# Side-chain swaps in a minibinder against a bacterial DUF4286 protein

The target is a DUF4286 domain-containing protein from bacteria.

Target sequence: MILFNTTFNLDTAVEAAWLQWARDVYFTLALDSGYVHKHHLMKLRYEDENNGSTYSLQLFFEKDTHLEKFLVEYEFKAMEELSMRFGANAVYFQTMLDVVI

Starting binder: NNPGEVRVGTRFHVSLYDDDGNLLHFEIEADRIEAREGGRLVFIVNATVPPDLPDHLVDIIVSKARSFAHDFLQALGLRVKDVDIEIRVKRR

Predicted complex (target, then binder):
């Protein structure tokens, strides 16, 4: 089991629109791909209000090949839309983790 | 390899529109955390920008890099008051 985690830092002014994008665009594409085992969206609980809002967008994959296909076929398109809609108001980094337990 | 540092190596993505309406993409490197004299920790974040990028766009990139660096330290369980953030800009 592999966790593909994207951490977003958002300008608070775009938080509501970003949440709508996450639900209606990103997770819709992820679920339609058939490659995603499960998903979560989590918000950083204790955050200095001057630093915006931080979210962990989590996709779980059973196989490396499912993750690789998702990245090539779906993820790039969703992140292009993110960049076009939000510009610098949504910055992110991505990590891949192996589920141990 | 340096004594007194921890490599991070994470890259984060910033997009912005330039003055002509072109969408630009930048990768900013969360490079390392260094121990400085007096036991103070410094988080080094590197931003490489085109040599001709206007200063007001560079200011936006630095601002977003700082906000991200702050969130990244909190995610690591570090107290932000205990770590200085140093944003380094290189024009290339």
């Amino acid at each position: 089991m592999i966790l593909f985690n994207t951490t977003f830092n958002l300008d608070t002014a775009v938080e509501a629109a970003w949440l709508q994008w996450a639900r209606d665009v990103y997770f819709t594409l992820a679920l339609d791909s058939g490659y995603v085992h499960k998903h979560h969206l989590m918000k950083l609980r204790y955050e200095d209000e001057n630093n915006g809002s931080t979210y962990s967008l989590q996709l779980f994959f059973e196989k490396d090949t499912h993750l690789e296909k998702f990245l090539v076929e779906y993820e790039f398109k969703a992140m292009e839309e993110l960049s076009m809609r939000f510009g610098a108001n949504a910055v992110y980094f991505q990590t891949m983790l192996d589920v141990v337990i | 390899n340096n004594p007194g540092e921890v490599r991070v190596g994470t890259r984060f993505h910033v997009s912005l529109y330039d003055d002509d309406g072109n969408l630009l993409h930048f990768e900013i490197e969360a490079d390392r955390i260094e121990a400085r004299e007096g036991g103070r920790l410094v988080f080094i974040v590197n931003a490489t920008v085109p040599p001709d990028l206007p200063d007001h766009l560079v200011d936006i990139i630095v601002s977003k890099a700082r906000s991200f660096a702050h969130d990244f330290l909190q995610a690591l369980g570090l107290r932000v008051k205990d770590v200085d953030i140093e944003i380094r800009v290189k024009r290339r």

None of these binders has been made or assayed, so every structure and binding effect is a prediction.

## S15→Y

Q: What does S15→Y do in the binder's second strand?

A: Predicted affinity is far lower, and the starting design remains the incumbent. Serine hydrogen-bonds to target S83, rests against S83 and G87, and pairs backbones with A88. The tyrosine design cannot be placed reliably, perhaps because the ring lacks room.

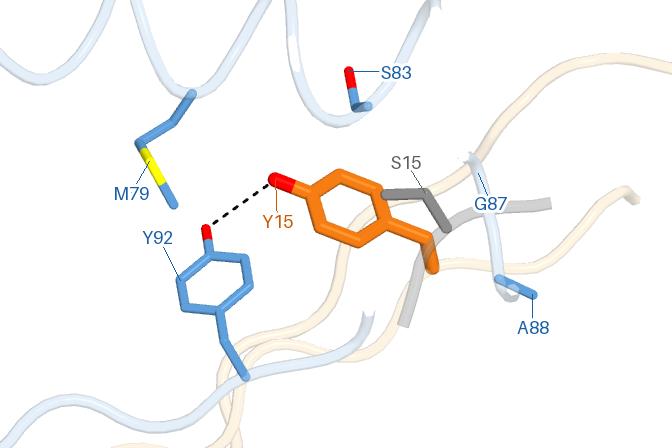
S15→Y, with the old side chain gray, the new one orange, and target residues, including S83, G87 and A88, blue. Dashes in these pictures mark polar contacts in a single prediction; the discussion ignores those that don't recur across predictions.

## L23→F

Q: How does L23→F fare in the binder's third strand?

A: The modelled interaction gets weaker, so leucine stays. It lies against target S83 and M84, where a rigid ring may fit less well, though the new binding geometry is uncertain.

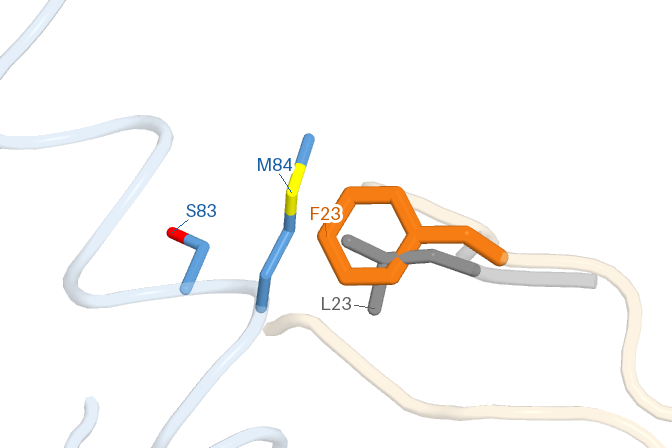
L23→F beside target S83 and M84.

## D71→S

Q: What follows from D71→S in the binder's first helix?

A: Predicted affinity is higher, and this design becomes the incumbent. Aspartate hydrogen-bonds to target N9 and T54 but sits near the similarly negative E47. Serine keeps those bonds and adds one to E47, so relief of charge repulsion is a likely cause. Elsewhere, binder Y17 settles against target M84 and binder K64 bonds to target N89, while binder S15 loses its packing against target S83.

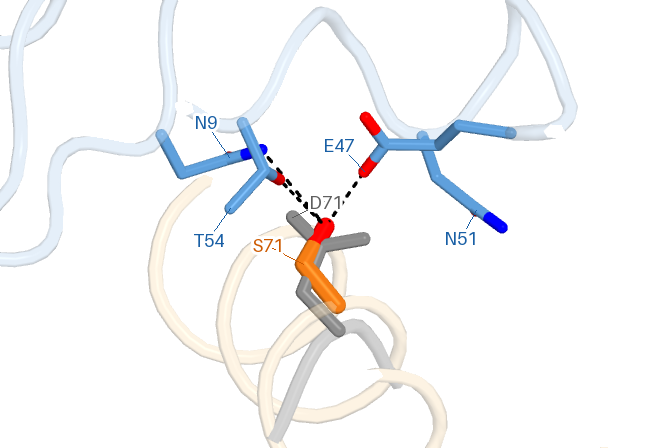
D71→S among target N9, E47, N51 and T54.

## H70→Y

Q: What about H70→Y, next door on the helix?

A: Predicted affinity is about level, and the incumbent stands. Either ring leans on target N51, and tyrosine finds no further partner.

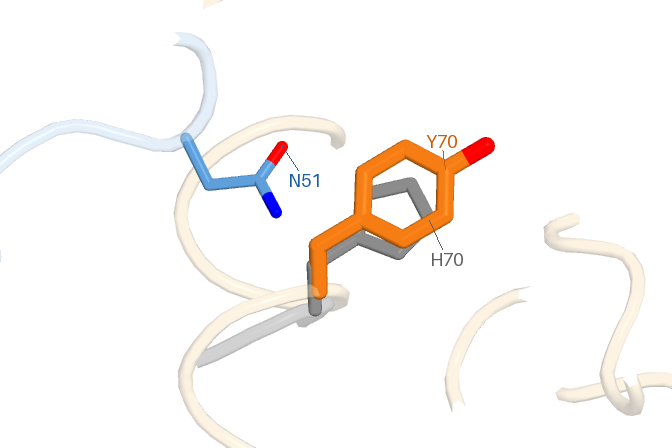
H70→Y beside target N51.

## S67→H

Q: How does the helix take S67→H?

A: The modelled interaction is essentially unchanged, so serine stays. It only grazes target N9, N50 and N51. Histidine makes fuller contact with N51, to no evident benefit.

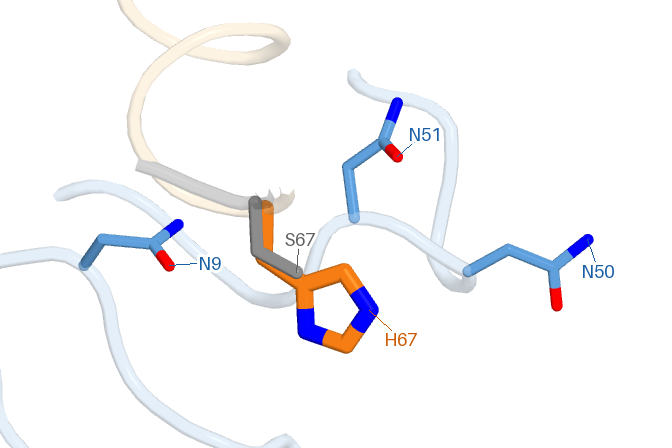
S67→H near target N9, N50 and N51.

## H25→K

Q: What comes of H25→K in the binder's third strand?

A: Predicted affinity hardly moves, and the swap is dropped. Histidine skims target E80 and S83, whereas lysine forms a salt bridge with E80. Binder S15 also trades its hydrogen bond to target G87 for contact with S83. The new charge pair may only repay the cost of displacing water.

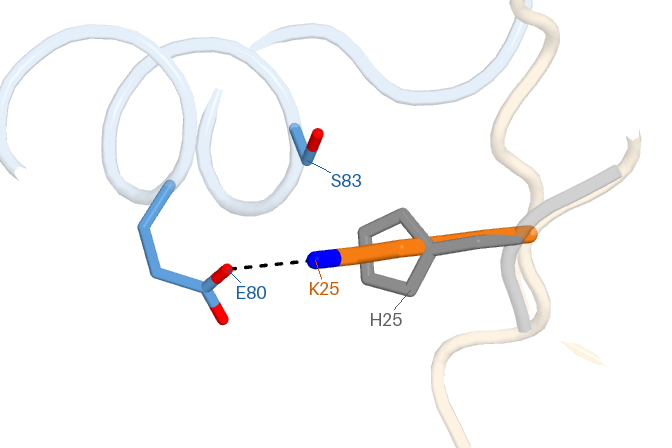
H25→K with target E80 and S83.

## S15→L

Q: What happens with S15→L in the binder?

A: The modelled interaction gets much weaker, leaving the incumbent in place. There, serine hydrogen-bonds to the backbone of target G87 and pairs its own backbone with A88. Leucine yields no dependable complex, suggesting that bulk crowds this spot.

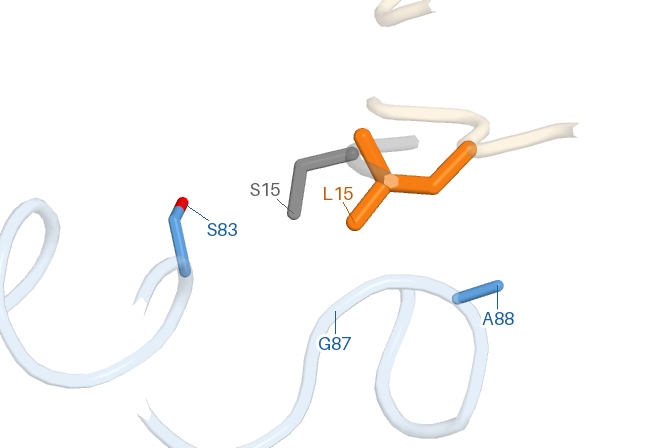
S15→L beside target S83, G87 and A88.

## F68→W

Q: How does F68→W play out on the binder's helix?

A: Predicted affinity is lower, and the swap is set aside. Both rings press on target N9, V91 and F93, so the contacts alone do not explain the drop. Tryptophan may be too large to sit comfortably.

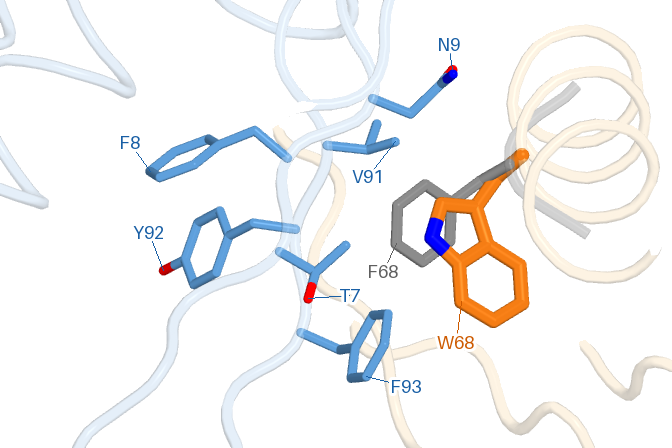
F68→W facing target N9, V91 and F93.

## I60→W

Q: What is the effect of I60→W, earlier in that helix?

A: Predicted affinity is much lower, so isoleucine stays. It scarcely reaches target A88, yet with tryptophan the binder has no trustworthy placement. The large ring might obstruct the target or disturb the binder's own packing.

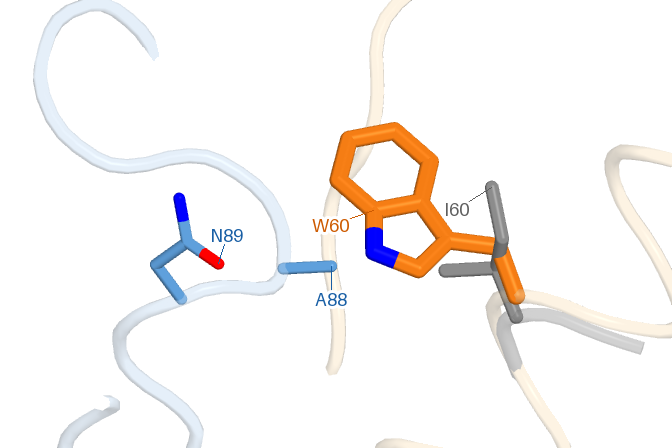
I60→W near target A88 and N89.

## K64→V

Q: Where does K64→V leave the binder?

A: The modelled interaction gets far weaker, and lysine is retained. It forms a salt bridge with target D11, lies against A88 and hydrogen-bonds to N89. Valine's contacts are uncertain, but a short nonpolar side chain cannot supply those polar links, which probably explains the loss.

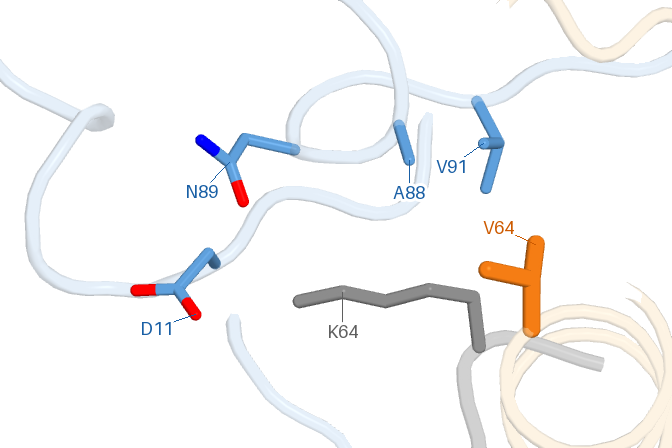
K64→V with target D11, A88 and N89.

## H70→K

Q: What does the binder's H70→K swap bring?

A: Predicted affinity stays about the same, and the incumbent holds. Lysine rests on target N51 as histidine does, and binder Q74 gains a hydrogen bond to that residue. Position 70 appears tolerant of quite different side chains.

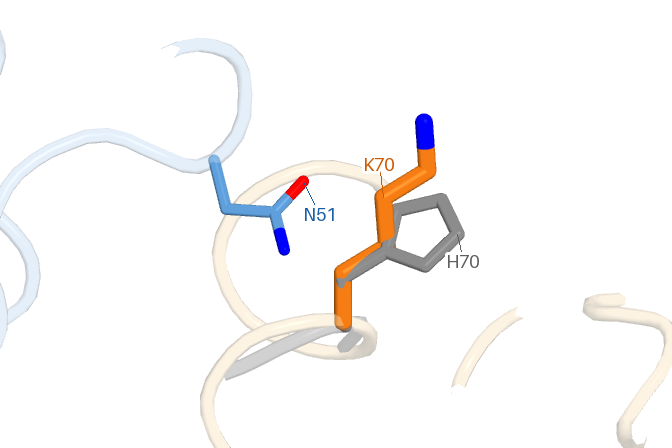
H70→K beside target N51.

## F68→K

Q: How does the binder's helix respond to F68→K?

A: Predicted affinity is far lower, so the incumbent keeps phenylalanine. Its ring lies against target N9, V91 and F93, while the lysine design settles into no reliable arrangement. A charged side chain is probably a poor match for this largely nonpolar patch.

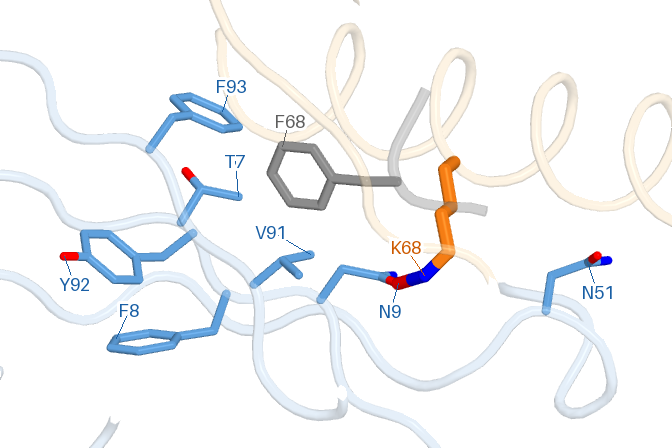
F68→K facing target N9, V91 and F93.

## V14→M

Q: How does V14→M fare in the binder's second strand?

A: The modelled interaction is about as strong as before, so valine stays. Methionine covers the same nonpolar target residues, A88 and V91, while binder S15 loses its bond to the backbone of target G87.

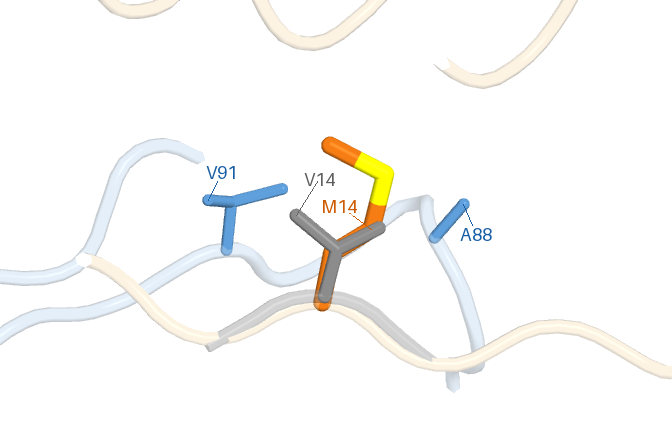
V14→M with target A88 and V91.

## S15→A

Q: And S15→A, one residue along?

A: Predicted affinity is comparable, and the incumbent is kept. Alanine gives up the hydrogen bond to target G87 but nestles against S83 and G87, preserving the backbone pairing with A88. Set beside tyrosine and leucine, this suggests that small size matters more than the hydroxyl.

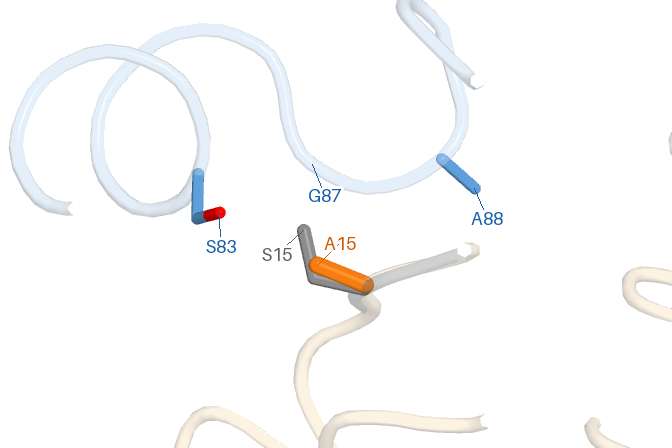
S15→A beside target S83, G87 and A88.

## H25→Y

Q: What results from H25→Y in the binder?

A: The modelled interaction holds steady, and histidine remains. Tyrosine replaces glancing contact with target E80 and S83 by closer packing against S83, apparently too little to matter.

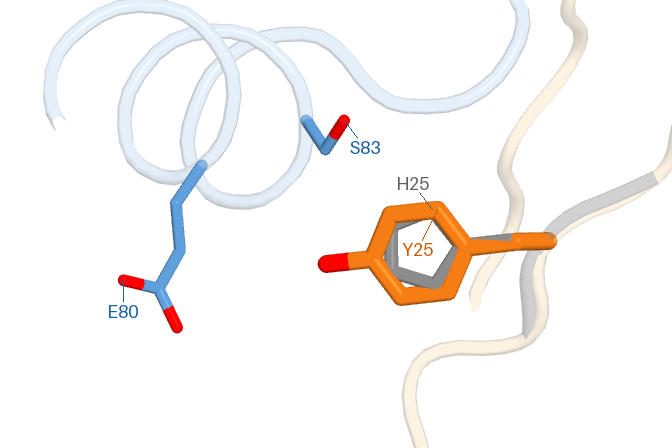
H25→Y near target E80 and S83.

## L16→E

Q: What does L16→E do in the binder's second strand?

A: Predicted affinity is far lower, and the swap is discarded. Leucine merely brushes target A88 and glutamate touches it more fully, so the contacts offer little explanation. The charge may be poorly solvated here, or leucine may support the binder's fold.

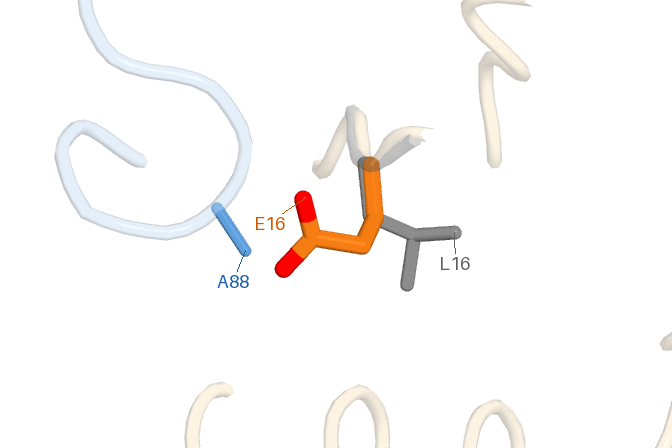
L16→E beside target A88.

## R11→I

Q: How does the same strand take R11→I?

A: The modelled interaction gets stronger, making this design, which also carries D71→S, the incumbent. Arginine and isoleucine both make only marginal contact with target Y92 and F93, leaving the gain unexplained. Isoleucine's preference for strands may steady the binder.

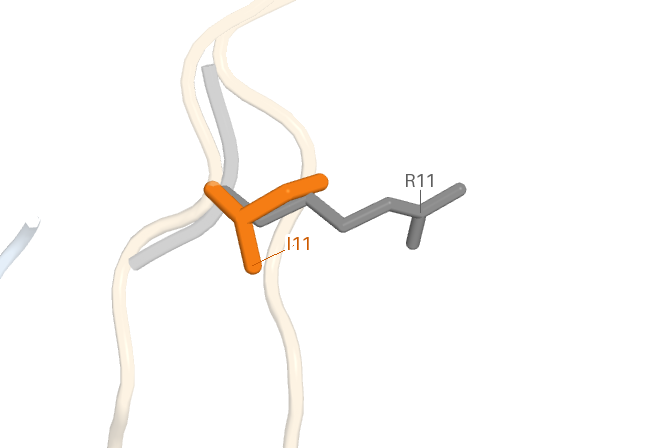
R11→I, with no target residue close enough to be drawn.

## F68→L

Q: What happens with F68→L on the binder's helix?

A: Predicted affinity is far higher, and this design takes over as the incumbent. Leucine keeps phenylalanine's contacts with target N9, V91, Y92 and F93 but leaves T7. The backbone of binder S67 now hydrogen-bonds to target N9, and binder S71 rests against target T54. Hydrogen bonds from binder K64 to target N89 and from binder S71 to target E47 disappear. A smaller hydrophobic side chain plausibly lets the helix seat better.

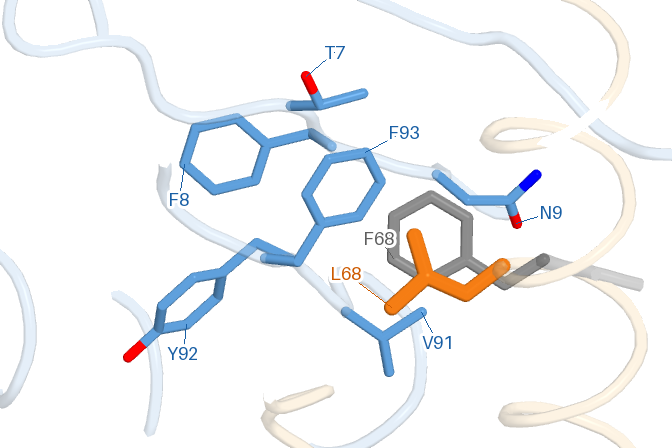
F68→L facing target N9, V91, Y92 and F93.

## What this target wants from a binder

The best design overall carries R11→I, F68→L and D71→S, with a confidently modelled interface and far higher predicted affinity than the start.

Final binder: NNPGEVRVGTIFHVSLYDDDGNLLHFEIEADRIEAREGGRLVFIVNATVPPDLPDHLVDIIVSKARSLAHSFLQALGLRVKDVDIEIRVKRR

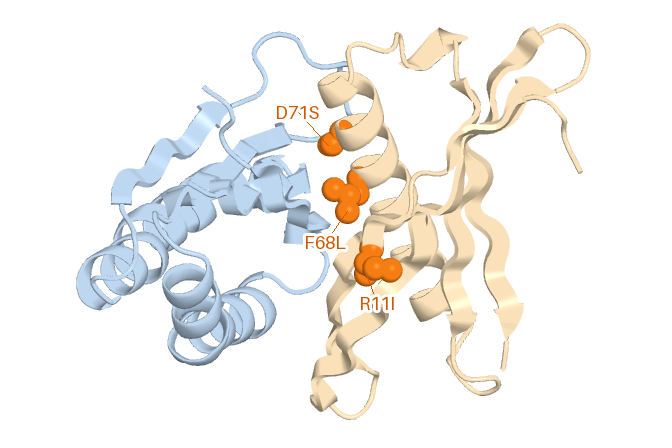
The final complex, with the target pale blue, the binder pale orange, and side chains that differ from the start as orange spheres.

The predictions favor a binder strand that pairs backbones with target Y92 and A88 through its own H13 and S15, with position 15 kept as small as serine or alanine. They also favor nonpolar cover for target V91 and F93, supplied by binder F12, V14, L68 and F72. At position 68, leucine does better than either aromatic ring tried or lysine.

Around that patch, the preferred binder residues are lysine at 64 opposite target D11, neutral serine at 71 beside target N9 and T54, leucine at 23 against target S83 and M84, and isoleucine at 11. Binder positions 14, 25, 67 and 70 tolerate the swaps tried. The predictions argue against bulk at 15, tryptophan at 60, phenylalanine at 23, valine at 64, and negative charge at 16 or 71.